# Recognition of IraM by an antibody Fv

The target was the anti-adapter protein IraM from Escherichia coli.

Target sequence: MKWIVIDTIIQPSCGISFSAIWGNMKMIIWYQSTIFLPPGSIFTPVKSGIILKDKEYPITIYNIAPFNKDLWSLLKSSQGCPP

Starting Fv, numbered sequentially along each chain: VH: EVKLEESGGGLVQPGGSMKLSCAASGFDEPLPFIDWVRQSPEKGLEWVAEIISAKETKAIHYAESVKGRFTVSRDDSKSSVYLQMNSLRAEDTGIYYCSGNNFDYWGQGTLVTVSA VL: QVVLTQSPGIMSASPGEKVTITCSASSSVHEIYWFQQKPGTSPKLWIYSTSNLASGVPARFRGSGSGTSYSLTISRMEAEDAATYYCQQLSSSPYTFGGGTKLEIK

This is the structural model for those sequences.
Amino acid sequence: MKWIVIDTIIQPSCGISFSAIWGNMKMIIWYQSTIFLPPGSIFTPVKSGIILKDKEYPITIYNIAPFNKDLWSLLKSSQGCPP
Amino acid sequence: EVKLEESGGGLVQPGGSMKLSCAASGFDEPLPFIDWVRQSPEKGLEWVAEIISAKETKAIHYAESVKGRFTVSRDDSKSSVYLQMNSLRAEDTGIYYCSGNNFDYWGQGTLVTVSA
Amino acid sequence: QVVLTQSPGIMSASPGEKVTITCSASSSVHEIYWFQQKPGTSPKLWIYSTSNLASGVPARFRGSGSGTSYSLTISRMEAEDAATYYCQQLSSSPYTFGGGTKLEIK
Repeated sequence: MKWIVIDTIIQPSCGISFSAIWGNMKMIIWYQSTIFLPPGSIFTPVKSGIILKDKEYPITIYNIAPFNKDLWSLLKSSQGCPP
Repeated sequence: EVKLEESGGGLVQPGGSMKLSCAASGFDEPLPFIDWVRQSPEKGLEWVAEIISAKETKAIHYAESVKGRFTVSRDDSKSSVYLQMNSLRAEDTGIYYCSGNNFDYWGQGTLVTVSA
Repeated sequence: QVVLTQSPGIMSASPGEKVTITCSASSSVHEIYWFQQKPGTSPKLWIYSTSNLASGVPARFRGSGSGTSYSLTISRMEAEDAATYYCQQLSSSPYTFGGGTKLEIK
């Protein structure tokens, strides 16, 4: 399934990035900050990571949750690392 | 209620042109993926084209059988996607569906008949 | 392009029977989608990403497979399951469909 990045938050102090993504539904993913997924990126999840622009990239996904507007707003305003 | 609704189908002669519309309603925001799919007894389900439209990304891709003859466009102010079909052939006959978000949403289809 | 071959083309099953429909790809794909279609209606997404049931799909349905070999299984056939089932790949454009399997109730 193709997923498209709607918005991305980078928290360098935590080593974590958060992206609002849309595939069959809207989700938030927490992942390693060494991988950058800018808004408009299209990728396909696979067992070992993601396919982006026809290349496979290993990626560590820390969490996945359904998109929630209040949660997203909290993540955008947060200066610390979320639990 | 969310839905997709195709319109614009009908009877056309070989070599003719026709424009199909796909109206989206009930969605909170424009769907980032819209695809055209056609169905005939002879070929079954056949993907025709995709339009990808998001703030930072726009792309359009076509099946080889329609490339150069068909054009997809999108008007977000009307929540609509269009399929312009030129140089129509008998093998383009079928029910044309618009489908959204990785084929999760489907309209009811519009019949296109290309016959002399 | 990837050719998807479904087997069987047509089959019948009695209520309560286990049903297996196969989808074979001409080259490796990452995942398969399944659609259910009843006469006079548009296709419905039934199983996405090989094994995930779409919303409202009964738990008796299962999708499985990898590489070039995929299947849709109904653990216990019910009358409402009579329909045509199509597989599709989204791994590479063009996003090809299988030829369909018509499932009839006995």

Every structure and binding outcome described here was computed rather than measured.

## CDR-H3 and the target's N-terminus

The first variant combined VH N101→M, VH N102→L and VL E31→A. VH N101 had grazed target W22 and G23, VH N102 had touched target M1 and hydrogen-bonded to the K2 backbone, and VL E31 had bonded to the M1 backbone. Predicted binding was greatly reduced, and the starting design remained the running best. No reliable pose emerged. Nonpolar side chains cannot make those hydrogen bonds, which may explain the loss.

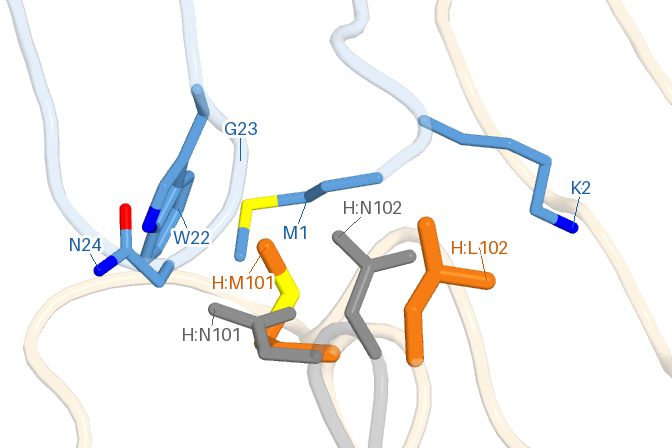
VH N102→L and VH N101→M laid onto the earlier pose, with old side chains gray, new ones orange, and target M1, K2, W22, G23 and N24 blue. Each close-up shows one of several predicted models, with close polar atoms joined by dashes; the text goes by what most predictions agree on, which may be fewer bonds.

## CDR-H2 and the surrounding loops

The next variant carried VH A54→L, VH D104→Q and VL Y33→F. The alanine had rested on target I4, the aspartate had brushed target N24, and the tyrosine had packed against target M1 while bonding to its backbone. Predicted binding improved, making this the running best. VH L54 reached target I6 as well as I4, while VH Q104 made only glancing contacts. VL F33 stayed against target M1 without the hydrogen bond, and VL H30 left target V46. Fuller coverage of the two isoleucines plausibly contributed, although no substitution was tested alone.

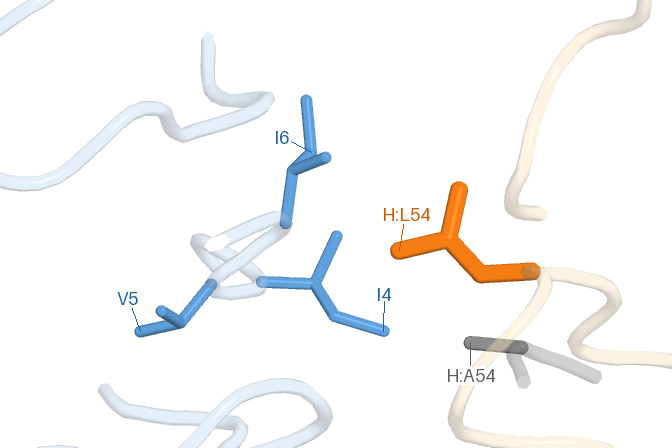
VH A54→L beside target I4, V5 and I6.

VH I34→M, VH S53→G and VH K58→R altered three residues with no lasting target contact. The result was a predicted gain, and all three were carried forward. VH R58 replaced VH T57 in packing against target G40, VH G53 grazed target I4, and VH M34 stayed clear. VH F33 gained target W3 and VL H30 regained target V46, though VH N102 lost packing against target K2. The loops may have settled into a better fit.

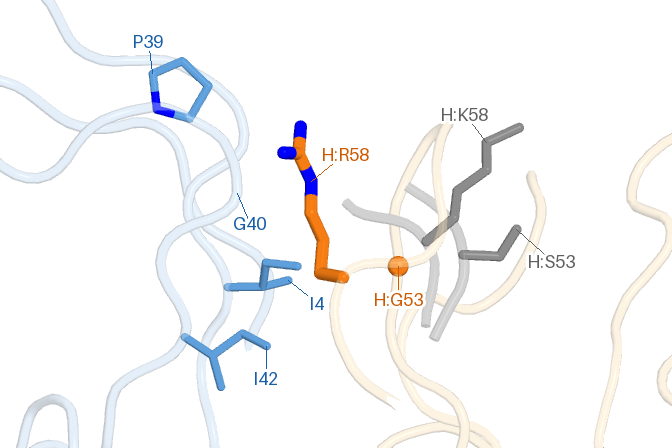
VH K58→R and VH S53→G with target I4, P39, G40 and I42.

Two prolines, neither in steady contact with IraM, were then replaced by VH P30→T and VL P94→K. The pair was expected to help and joined the running best. VH T30 only skimmed target W22, and VL K94 made no steady contact. However, VH F33 now met target G23, and VH N101 hydrogen-bonded to target W22 and lay against N24. The benefit was probably indirect, perhaps because removing proline relaxed a backbone constraint.

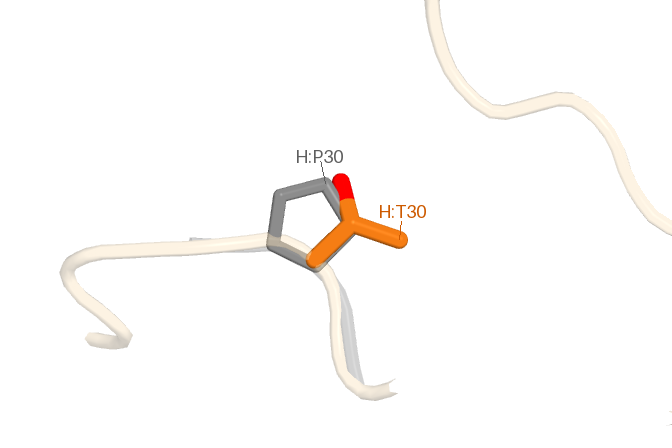
VH P30→T, with no target residue near enough to be drawn.

## The light chain beside target M1

VL E31→F and VL S49→F replaced a glutamate bonded to the target M1 backbone and a serine that lightly touched the same residue. A large predicted loss followed, and neither was kept. The complex could not be modelled with confidence. Two rings may have crowded the target's N-terminus while depriving it of a polar partner.

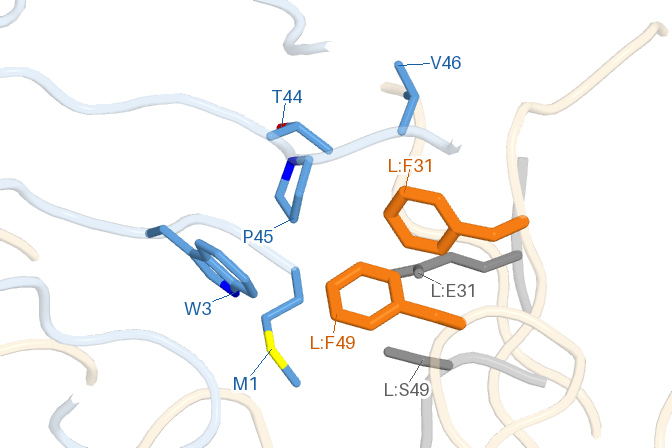
VL E31→F and VL S49→F near target M1, W3 and V46.

## CDR-H1 and the surface around target K2 and I4

Another variant joined VH F33→Q, VH E50→Q and VL F33→I. VH F33 had spanned target K2, W3, I4 and G23, VH E50 had formed a salt bridge with K2, and VL F33 had lain against target M1. The combination was predicted to be very harmful and was discarded. It gave no dependable pose, possibly because two broad packing surfaces and a complementary charge disappeared together.

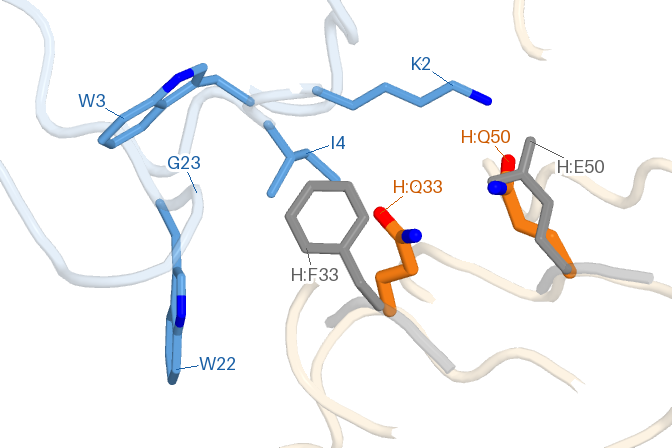
VH F33→Q and VH E50→Q laid onto the earlier pose, with target K2, W3, I4 and G23.

VH F33→Y and VH E50→I changed the same ring and salt bridge, accompanied by VL H30→F at a contact with target V46. Predicted binding fell sharply, leaving the running best in place. No trustworthy pose was found. Tyrosine preserved the ring, so the loss could have reflected its added hydroxyl, an unpaired target K2 or the light-chain change.

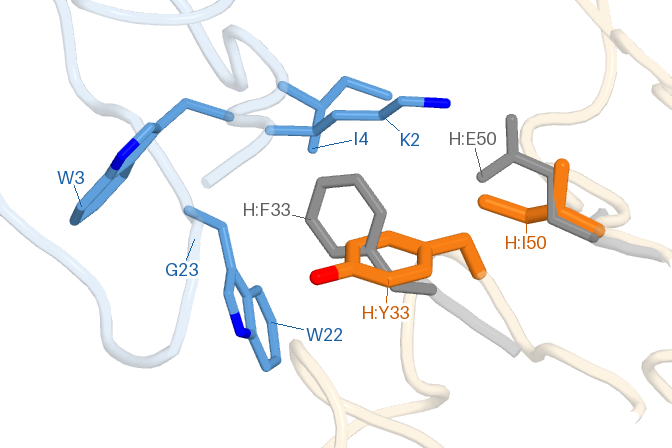
VH F33→Y and VH E50→I laid onto the earlier pose, with target K2, W3, I4 and G23.

VH F33→A and VH L54→N altered two residues that shared target I4, the leucine also touching target I6 and W22. This pair was expected to hurt badly and was dropped. Its placement on IraM was uncertain, but a methyl group and a polar amide would probably cover that hydrophobic patch poorly.

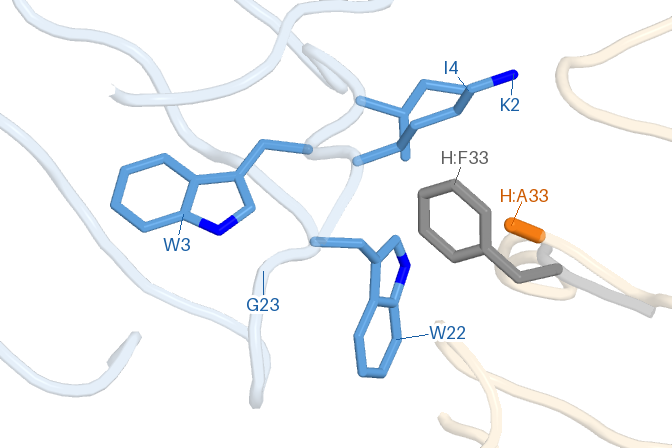
VH F33→A with target K2, W3, I4, W22 and G23.

Three consecutive positions changed in VH L31→E, VH P32→L and VH F33→N. The leucine had grazed target W22, the proline had sat against target I4 and W22, and the phenylalanine had covered target K2 through I4 and G23. The predicted loss was large, and none was retained. Again there was no credible pose. Every replacement of VH F33 had fared badly, suggesting a need for phenylalanine, although other substitutions always came with it.

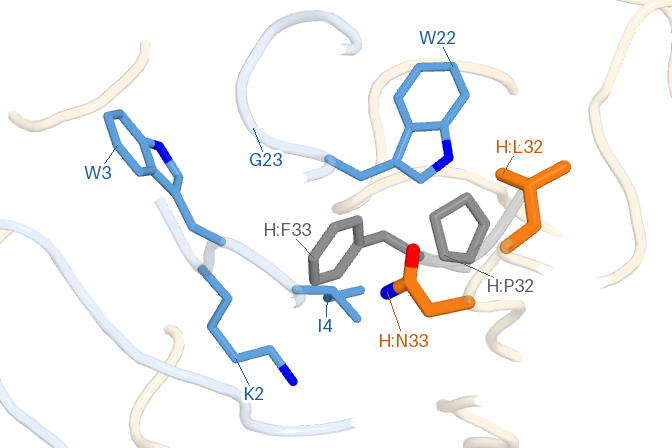
VH F33→N and VH P32→L with target K2, W3, I4, W22 and G23.

## CDR-H2 and its partners across the interface

VH G53→V came with VH N102→G and VL F33→R. The glycine had brushed target I4. The other two residues had packed against target M1, with the asparagine also bonding to the backbone of target K2 and G23. Predicted binding was much reduced, so the running best stood. VH V53 made no steady contact, and VH G102 and VL R33 scarcely reached target M1. Lost packing and hydrogen bonds around the N-terminus probably outweighed contacts gained elsewhere.

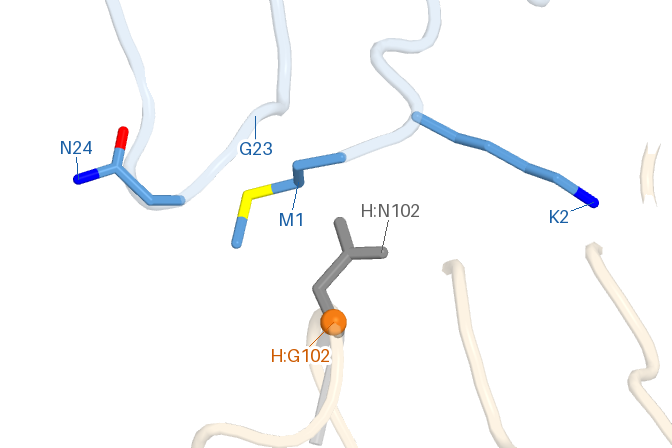
VH N102→G beside target M1, K2, G23 and N24.

The reversion VH G53→S, near target I4, was combined with VH R58→L and VH N101→G. The arginine had leaned on target G40, and the asparagine had hydrogen-bonded to target W22 and the N24 backbone. These changes were predicted to be harmful and were left behind. None of the new residues held a target contact. VH T57 returned to target G40 and VH Q104 took up the N24 backbone bond, apparently without fully compensating.

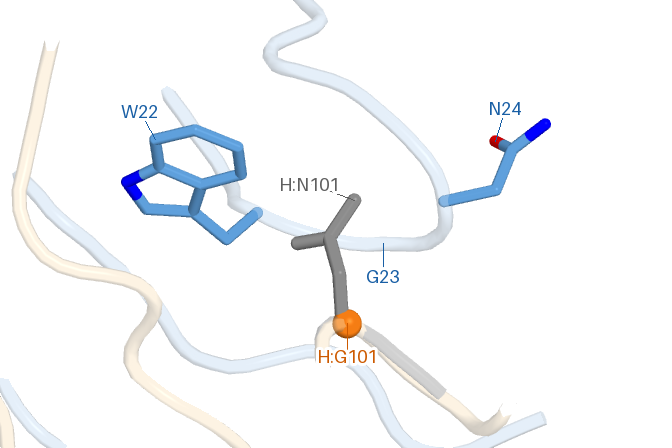
VH N101→G with target W22, G23 and N24.

VH L54→G, VL F33→L and VL S92→G followed. The leucine had covered target I4, I6 and W22, the phenylalanine had met target M1, and the serine had lacked a steady partner. Predicted binding was reduced, and the variant was set aside. VH G54 and VL L33 both lost contact, while VL G92 skimmed target K2 and D54 and VL H30 gained target I51. Diminished hydrophobic packing was the likely cause.

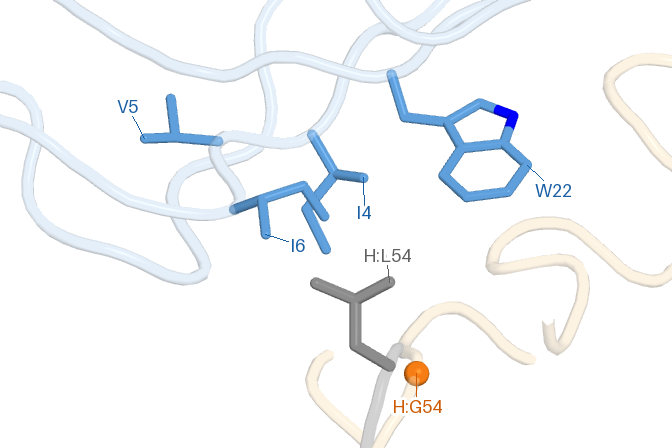
VH L54→G with target I4, V5, I6 and W22.

## The surface around target W22

VH E29→Q, VH Q104→H and VL H30→I came next. The glutamate had lain against target W22 and formed a salt bridge with K26, the glutamine had grazed target N24, and the histidine had touched target V46. The outcome was a predicted loss, and the running best was retained. VH Q29 kept the W22 contact and hydrogen-bonded to K26, VH H104 packed against N24, and VL I30 still met V46. With packing preserved, the cost plausibly lay in the missing charge pair or in the bond that VH N101 lost to target W22.

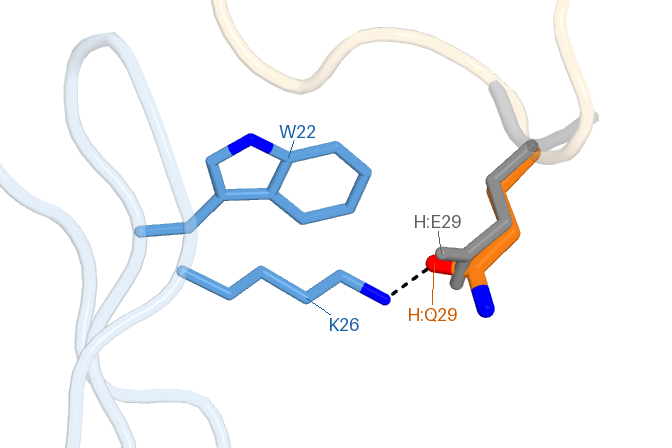
VH E29→Q beside target W22 and K26.

VH P32→I, VH G53→L and VL L90→H replaced a proline resting on target I4 and W22, a glycine grazing I4, and a leucine without steady contact. Predicted binding dropped steeply, and none was adopted. VH I32 kept the proline's partners, VH L53 held no contact, and VL H90 reached target K2. Meanwhile VH E29 lost its salt bridge and VH F33 lost target W3 and G23, suggesting that added bulk had displaced CDR-H1.

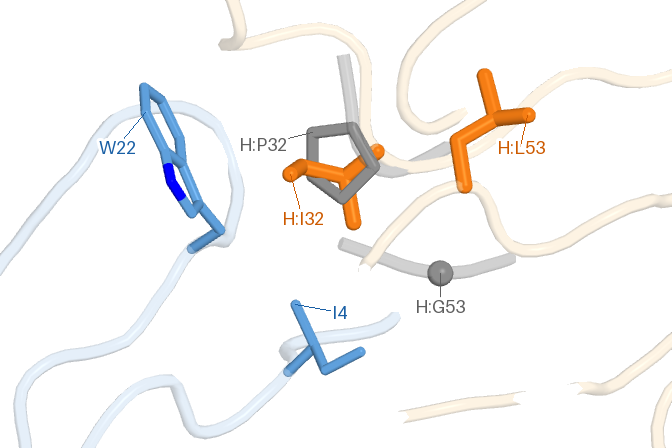
VH P32→I and VH G53→L with target I4 and W22.

VH N101→I replaced the hydrogen-bonding partner of target W22 and N24, alongside VL L90→F at a noncontacting position and VL Y95→P at a light contact with target K2. The set was expected to hurt severely and was not kept. VH I101 packed against W22 and N24, and VL F90 against target M1 and K2. VL P95 made no steady contact, and VH F33 lost target G23. New packing seemingly could not replace the asparagine's bonds, though the proline may also have distorted CDR-L3.

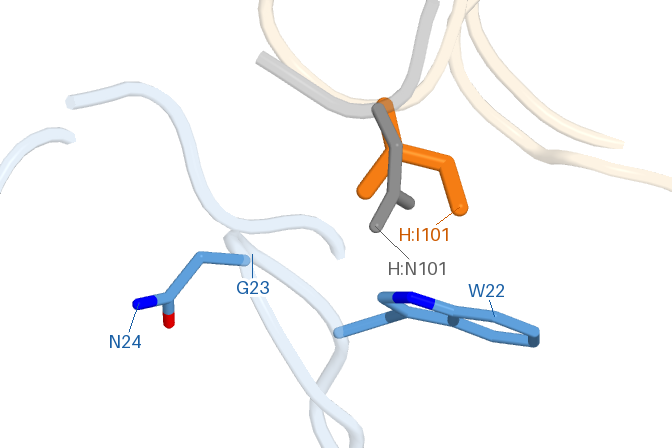
VH N101→I with target W22, G23 and N24.

## The interface as a whole

The best design overall was the fourth variant, with a confidently modelled interface and greatly improved predicted binding over the start. It carried P30→T, I34→M, S53→G, A54→L, K58→R and D104→Q in VH, and Y33→F and P94→K in VL.

Final sequence: VH: EVKLEESGGGLVQPGGSMKLSCAASGFDETLPFMDWVRQSPEKGLEWVAEIIGLKETRAIHYAESVKGRFTVSRDDSKSSVYLQMNSLRAEDTGIYYCSGNNFQYWGQGTLVTVSA VL: QVVLTQSPGIMSASPGEKVTITCSASSSVHEIFWFQQKPGTSPKLWIYSTSNLASGVPARFRGSGSGTSYSLTISRMEAEDAATYYCQQLSSSKYTFGGGTKLEIK

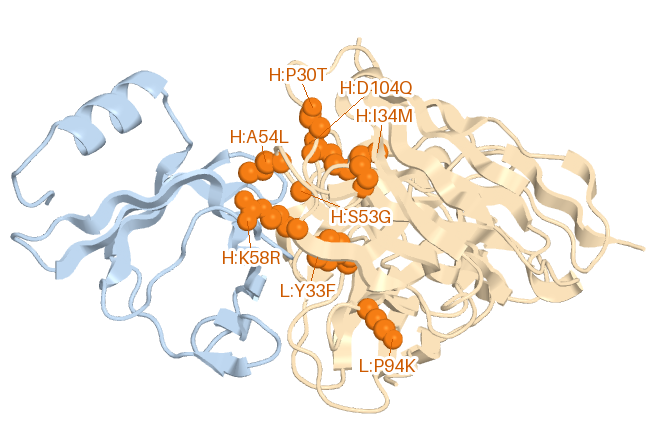
The final complex, with IraM pale blue, the Fv pale orange and side chains that differ from the start as orange spheres.

Because substitutions came in groups, preferences at single positions remained inferences. The predictions favored hydrophobic coverage of target I4, I6 and W22 by VH P32, VH F33 and VH L54, with VH I52 on target I42 and aromatic VL F33 on target M1. They also favored acidic VH E29 and VH E50 opposite target K26 and K2, and hydrogen bonds from VH N101, VH N102 and VL E31 to the target's N-terminus and W22–N24 segment. Glycine at VH 53 and a long arginine at VH 58 accompanied the better fit. The changes to avoid, by these predictions, were neutralizing the acids, trading hydrogen-bonding side chains for nonpolar ones, shrinking the hydrophobic contacts and adding bulk at VH 53.